# Nanobody substitutions at a helix and strand of Methanofollis acylphosphatase

This site on the acylphosphatase from Methanofollis asks a binder to do two things at once: cover the hydrophobic side chains between a helix and a neighbouring strand, and accommodate the acidic groups around them, which are costly to take out of water without a polar partner. All structures and binding effects here are computed, and only experiments could confirm them.

Target sequence: MKTIRVRVTGKVQHVGFRACTRKIATTLGIGGAVRNLQNGTVEIDATGDDAVLEKFLGMIYTCPRVVIRDLEIEDLPLSRYAEFSICRETGQ

Starting nanobody: QLQLVESGGGLVQAGGSLRLSCTASGSYNLVGWFRQGPGKEREFVAYISESSGSPYYADSVKGRFTISRDNAKNTLYLQMNSLKSEDTAVYYCAAVDFSTGSRQVWGKGTRVTVSS

Numbering runs sequentially along each chain, without an antibody scheme, and every substitution is in the binder. At the start, binder Asn29, Ser49 and Ser51 hydrogen-bond to Glu54 on the target helix, while framework residues Phe34, Phe44 and Tyr47 gather around target Tyr61. The binder's CDR3 loop reaches both helix and strand. Each design is compared with its parent, the best design up to that point.

1. The design p.Ser51Gly/p.Tyr56Trp/p.Gln104Leu is predicted to bind much worse. In the parent, Ser51 in CDR2 bonds to target Glu54, nearby Tyr56 lies over target Lys55, Gly58 and Met59, and Gln104 in CDR3 bonds to target Tyr61. Glycine and leucine cannot supply those side-chain hydrogen bonds, and tryptophan needs more room. No reliable complex emerges to show which matters most.

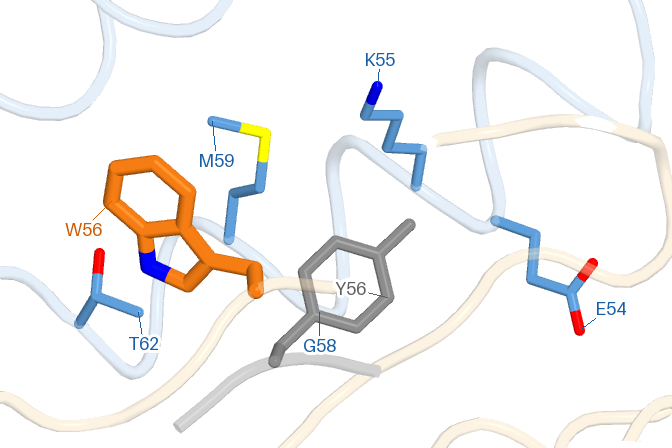
Binder p.Tyr56Trp near target Lys55, Gly58 and Met59, with the old side chain gray, the new one orange and target residues blue. Dashes in these pictures mark polar contacts in a single prediction; the discussion ignores those that don't recur across predictions.

2. With p.Val96Ile, predicted affinity is higher. At the base of CDR3, valine touches target Ile73, whereas isoleucine meets target Tyr61 and Leu71. The extra carbon probably fills the hydrophobic space between helix and strand more fully. Although binder Leu30 loses contact with target Glu54, this design becomes the parent.

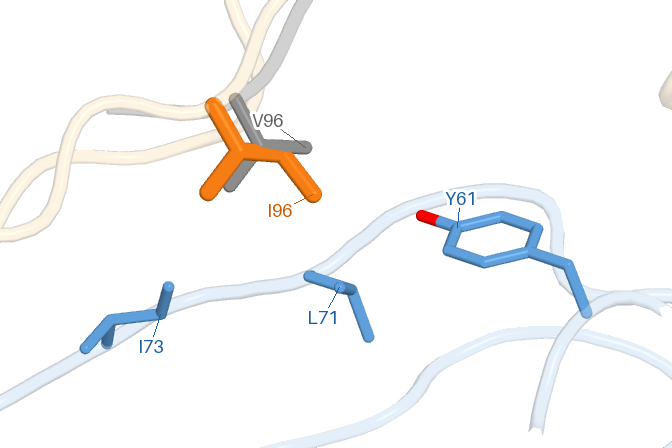
Binder p.Val96Ile among target Tyr61, Leu71 and Ile73.

3. For p.Ser49Lys, the predicted effect is strongly negative. The CDR2 serine hydrogen-bonds to target Glu54, and lysine might seem a natural partner for that carboxylate. The variant cannot be placed with confidence, however, and a plausible reading is that a long side chain has too little room here.

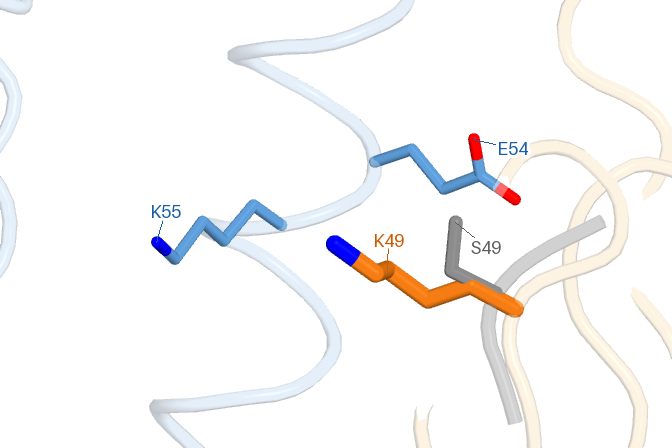
Binder p.Ser49Lys beside target Glu54 and Lys55.

4. Combining p.Leu30Ile/p.Arg103Phe/p.Gln104Arg gives a far poorer predicted binder. The parent's Leu30, in CDR1, rests on target Leu57 and Gly58, its Arg103 forms a salt bridge with target Glu72, and its Gln104 bonds to target Tyr61 and the Leu71 backbone. Both helix and strand contacts are put at risk, and with the binding geometry unresolved, no single substitution can be blamed.

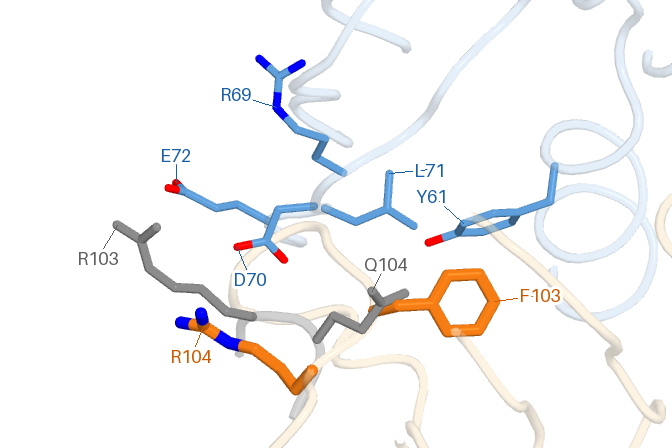
Binder p.Arg103Phe/p.Gln104Arg overlaid on the parent's pose, near target Tyr61, Asp70, Leu71 and Glu72.

5. The pair p.Ser51Met/p.Ile96Met is expected to make a weaker binder. Met51 touches target Asp50 and Ala51 and keeps the backbone hydrogen bond to Glu54, but gives up serine's side-chain bond. Met96 holds target Leu71 while exchanging Tyr61 for Ile73. The new packing may not repay the lost hydroxyl and the cost of ordering flexible side chains.

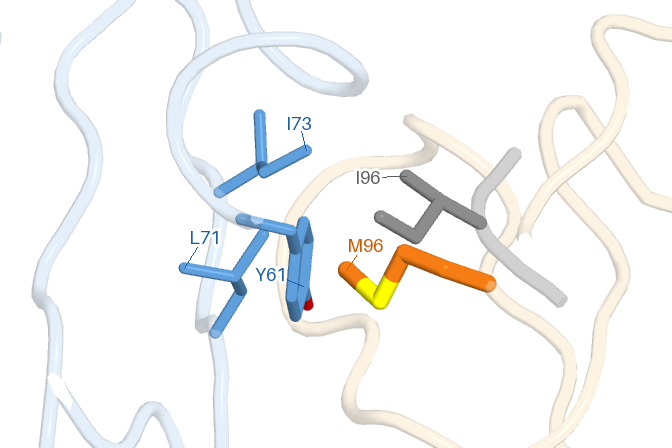
Binder p.Ile96Met with target Tyr61, Leu71 and Ile73.

6. With p.Ser49Ala/p.Gly101Asn, the nanobody is predicted to bind better. In CDR3, Gly101 only grazes target Ile73, while asparagine lies against target Glu74 and hydrogen-bonds to the Asp75 backbone. Ala49 gives up its bond to target Glu54, but the backbone of binder Glu50 gains one, and binder Ser51 meets target Ala51. Either substitution could account for the gain, and both are carried forward.

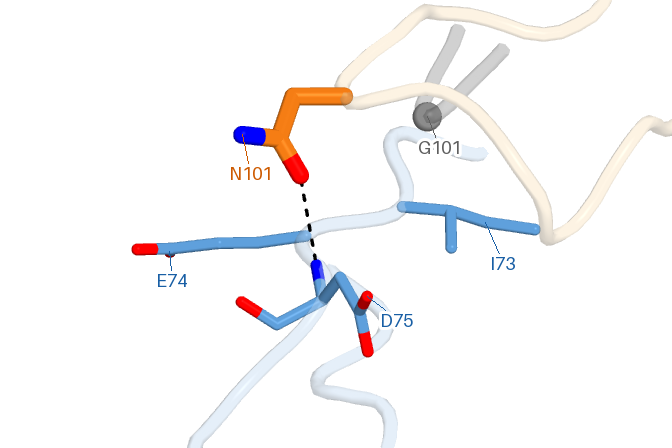
Binder p.Gly101Asn alongside target Ile73, Glu74 and Asp75.

7. After p.Ala49Tyr/p.Phe98Ile/p.Gln104His, predicted affinity is much lower. Tyr49 spreads over target Glu54, Lys55 and Gly58, while binder Asn29 and the Ser51 backbone lose their bonds to Glu54, suggesting that the ring disrupts this polar cluster. In CDR3, Ile98 keeps phenylalanine's helix contacts but misses target Ile73. His104 still bonds to target Tyr61 but loses the backbone pairing with Leu71.

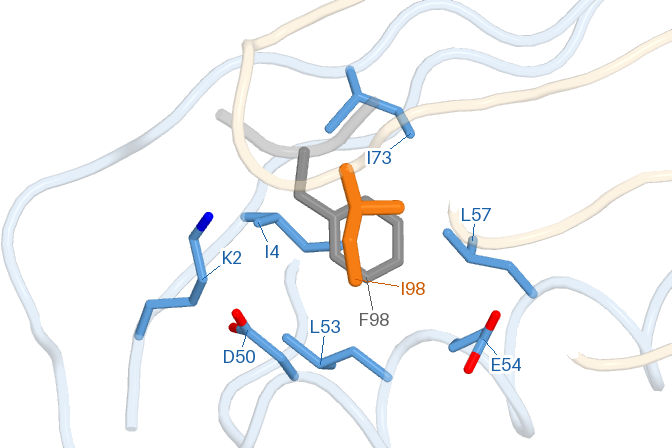
Binder p.Phe98Ile near target Leu53, Glu54, Leu57 and Ile73.

8. The design p.Ala49His/p.Ser51Leu/p.Ser102Leu is expected to be a much weaker binder. It again enlarges position 49, removes the Ser51 hydroxyl that bonds to target Glu54, and adds bulk where the CDR3 backbone pairs with target Ile73. Crowding is a reasonable guess, though there is no dependable structure to check it against.

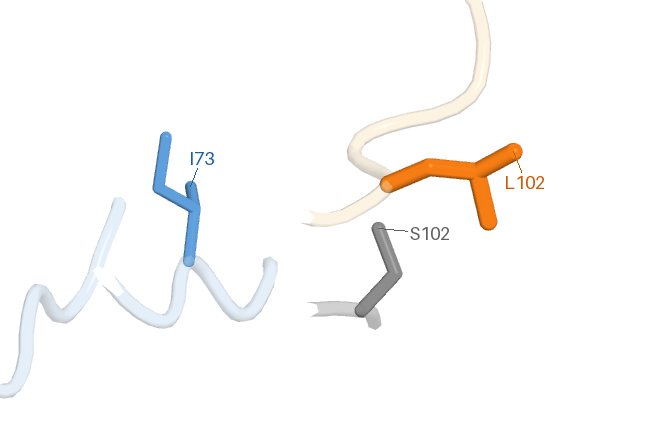
Binder p.Ser102Leu next to target Ile73.

9. For p.Phe98His/p.Asn101Trp, the predicted effect is large and negative. The parent's Phe98 covers target Leu53, Leu57 and Ile73, a greasy patch that should suit polar histidine less well. Tryptophan replaces the amide that bonds to the backbone of target Asp75. How this variant would sit on the target remains uncertain.

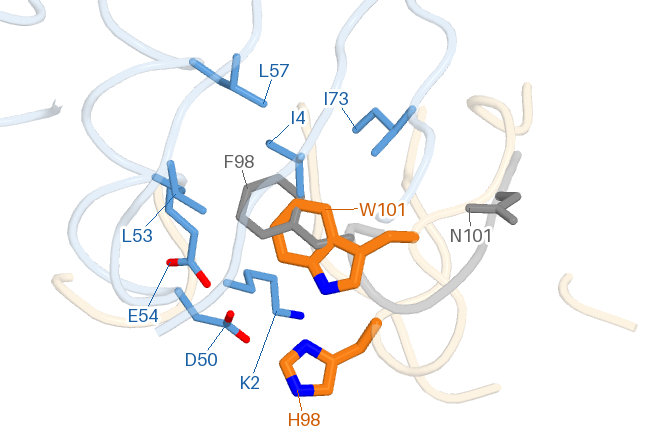
Binder p.Phe98His/p.Asn101Trp superimposed on the parent's pose, with target Leu53, Leu57 and Ile73.

10. Introducing p.Leu30Phe/p.Thr100Val makes a much poorer predicted binder. Leu30 fits against target Leu57 and Gly58 in the parent, whereas Thr100 in CDR3 scarcely reaches target Ile73. A ring may be too bulky against the helix, but the variant has no convincing placement, and a contribution from valine cannot be excluded.

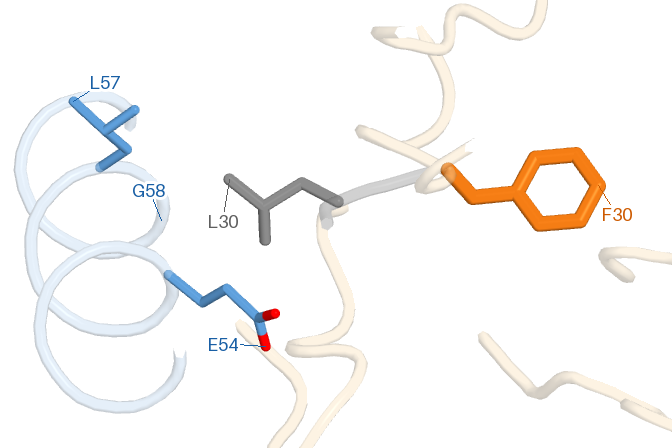
Binder p.Leu30Phe laid onto the parent's pose beside target Glu54, Leu57 and Gly58.

11. On its own, p.Leu30Met lowers predicted affinity. Methionine leaves target Leu57 and Gly58 and leans on Glu54, while binder Phe98 gains a backbone hydrogen bond to target Lys2. Since both side chains are hydrophobic, leucine's branched shape is probably what suits this part of the helix.

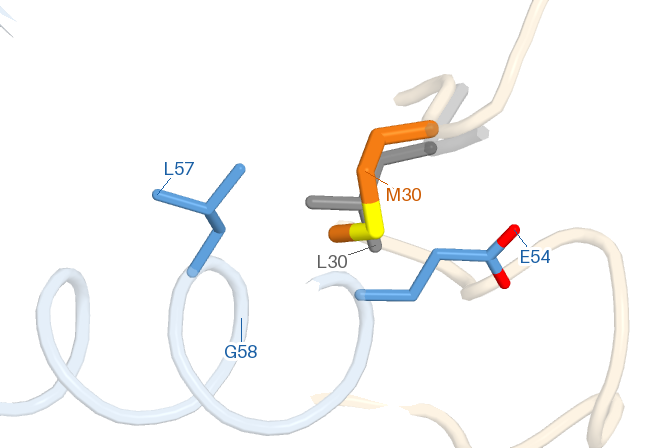
Binder p.Leu30Met near target Glu54, Leu57 and Gly58.

12. The design p.Ser51Pro/p.Arg103Met is predicted to bind far worse. Ser51 engages target Glu54 through both backbone and side chain, and proline has neither an amide hydrogen nor a hydroxyl to offer. Methionine cannot reproduce arginine's salt bridge to target Glu72. These are chemical expectations, since the complex is not reliably modelled.

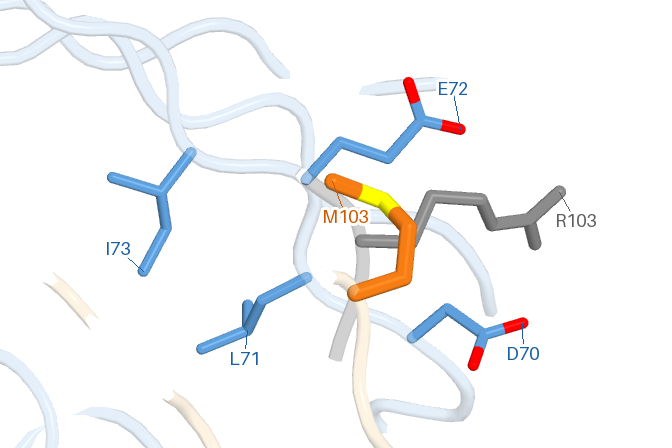
Binder p.Arg103Met beside the target strand from Asp70 to Ile73.

13. With p.Asn29Lys/p.Tyr47Met/p.Asn101Trp, the predicted effect is negative. Lys29 in CDR1 still touches target Glu54, framework Met47 still touches target Tyr61, and Trp101 stays against target Glu74. The asparagines' hydrogen bonds to target Glu54 and Asp75 disappear, which may explain the decline. This milder result with Trp101 also casts suspicion on His98 in design 9.

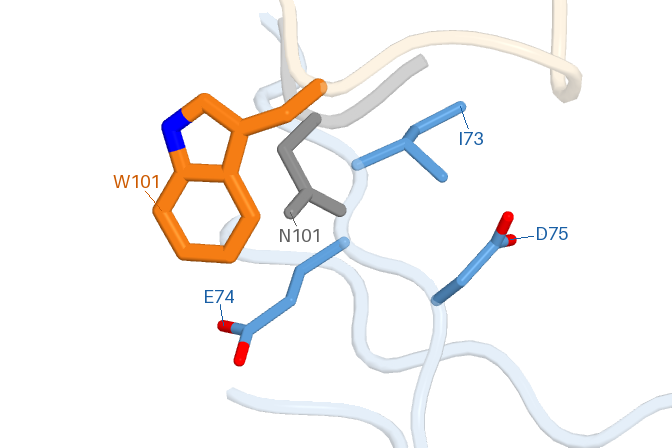
Binder p.Asn101Trp with target Ile73, Glu74 and Asp75.

14. The combination p.Glu50Ser/p.Ser99Ala/p.Arg103Lys is expected to be a stronger binder. Ser50 in CDR2 keeps the backbone bond to target Glu54, and position 99 has no persistent target contact before or after. Lys103 rests on target Glu72 without the former salt bridge, while binder Gln104 gains a hydrogen bond to target Asp70. Removing a negative charge near the acidic helix may help, though its share is not isolated. All three substitutions pass into the parent.

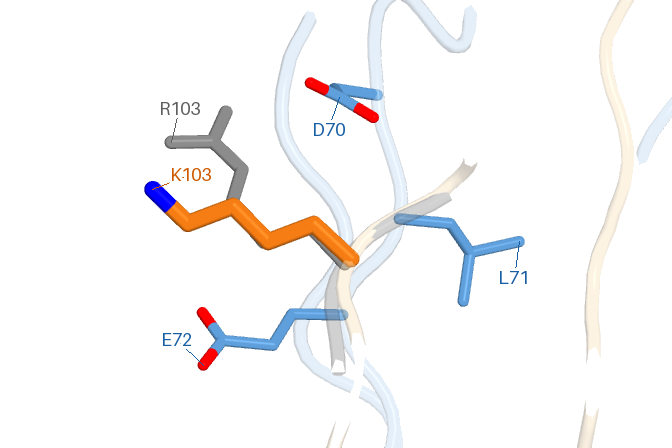
Binder p.Arg103Lys alongside target Asp70, Leu71 and Glu72.

15. The substitution p.Asp97Thr yields a better predicted binder. This CDR3 aspartate has no lasting target contact, and threonine merely brushes target Ile73. Around it, binder Thr100 gains a hydrogen bond to target Asp75, binder Asn101 pairs backbones with target Ile73, and binder Ile96 picks up target Tyr61 again, although Phe98 leaves Ile73. The benefit is probably indirect, through loop shape or reduced negative charge. Thr97 is kept.

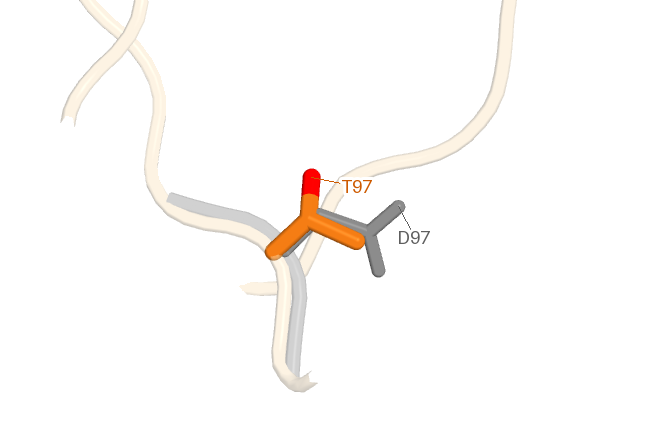
Binder p.Asp97Thr, with no target residue near enough to be drawn.

16. With p.Phe98Tyr, predicted affinity is far lower. Phenylalanine nestles among target Ile4, Asp50, Leu53, Glu54 and Leu57. Tyrosine bonds to the target's Asp50 backbone and reaches Lys2 and Ile73, but loses Ile4 and Glu54, and the bond from binder Thr100 to target Asp75 also goes. Accommodating the hydroxyl seems to move the ring from its preferred seat.

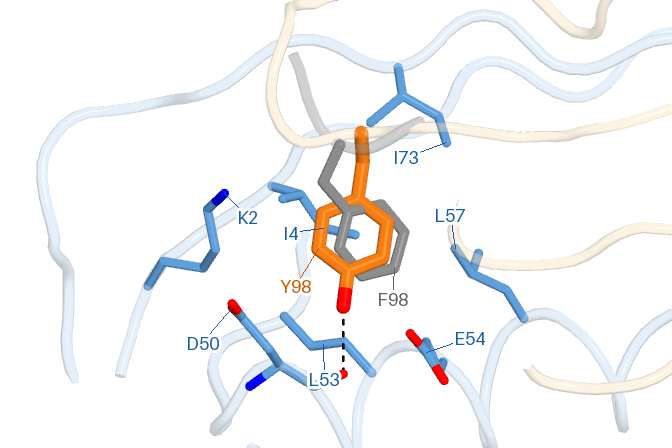
Binder p.Phe98Tyr among target Lys2, Ile4, Asp50, Leu53 and Leu57.

17. The design p.Tyr56Gln/p.Phe98Val/p.Thr100His is predicted to bind much worse. Gln56 trades target Lys55, Gly58 and Met59 for Thr62, Val98 falls short of target Ile4 and Leu57, and His100 loses the hydrogen bond to target Asp75. The whole nanobody shifts and its Leu30 leaves the helix, perhaps because the aromatic rings had helped to set its position.

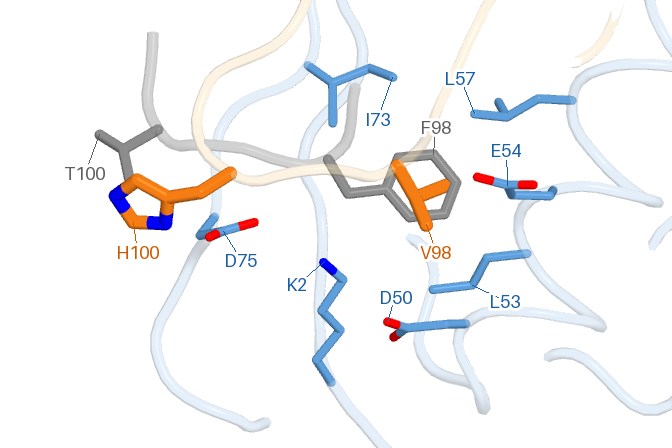
Binder p.Phe98Val/p.Thr100His near target Leu53, Leu57, Ile73 and Asp75.

18. After p.Ser102Gly, predicted affinity is essentially unchanged. This CDR3 position pairs with target Ile73 through backbone atoms, which glycine retains. Binder Thr100 and Asn101 lose hydrogen bonds to the strand and Ile96 leaves target Tyr61, while Phe98 regains target Ile73. The serine side chain appears dispensable, but the parent stays as it is.

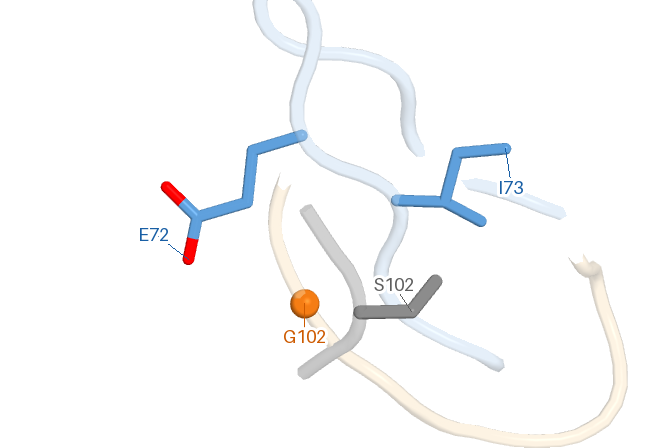
Binder p.Ser102Gly beside target Glu72 and Ile73.

19. The pair p.Tyr47Phe/p.Phe98Lys is expected to make a far weaker binder. Phe47 preserves the contact with target Tyr61, but Lys98 finds no stable hold where phenylalanine sat, and binder Asn29 and Leu30 let go of target Glu54. The vacated hydrophobic patch is the likelier cause, although neither substitution is tested alone.

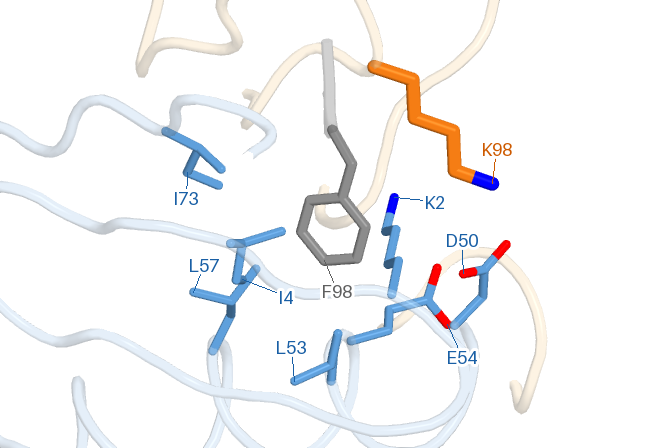
Binder p.Phe98Lys with target Ile4, Asp50, Leu53, Glu54 and Leu57.

The best overall is design 15, which is predicted to bind far better than the starting nanobody and has a confidently modelled interface. It carries p.Ser49Ala/p.Glu50Ser/p.Val96Ile/p.Asp97Thr/p.Ser99Ala/p.Gly101Asn/p.Arg103Lys.

Final sequence: QLQLVESGGGLVQAGGSLRLSCTASGSYNLVGWFRQGPGKEREFVAYIASSSGSPYYADSVKGRFTISRDNAKNTLYLQMNSLKSEDTAVYYCAAITFATNSKQVWGKGTRVTVSS

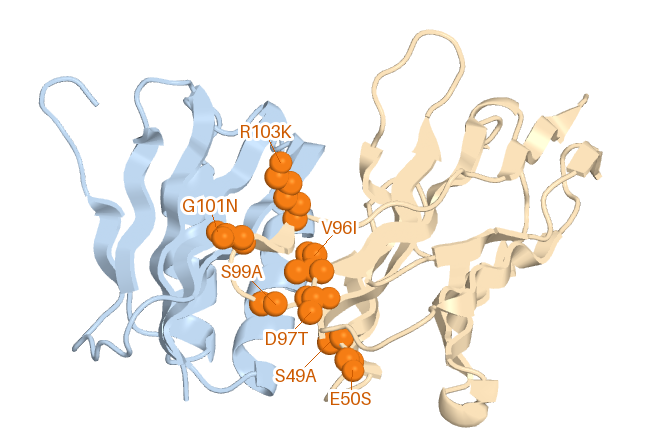
The final complex, with the target pale blue, the binder pale orange and side chains that differ from the start as orange spheres.

For the hydrophobic centre of this site, the predictions favor closely fitted nonpolar side chains: phenylalanine at binder position 98 against target Ile4, Leu53 and Leu57, isoleucine at 96 against target Tyr61, Leu71 and Ile73, and leucine at 30 on the helix. The best design also retains the framework aromatics around target Tyr61, and binder Tyr56 across the helix.

Around that centre, they favor compact hydrogen-bonding residues. Binder Asn29, Ser51 and the backbone at 50 satisfy target Glu54, with a small residue at 49 beside them. Along the strand, binder positions 101 and 102 pair backbones with target Ile73, Thr100 bonds to target Asp75, and Gln104 links target Leu71 and Tyr61. Lysine serves at 103 without a salt bridge, and neutral residues at 50 and 97 accompany higher predicted affinity.

The predictions argue against bulk at 49, a hydroxyl, charge or smaller side chain at 98, and exchanging the polar partners of target Glu54 for extra packing, although several of these lessons rest on substitutions made together.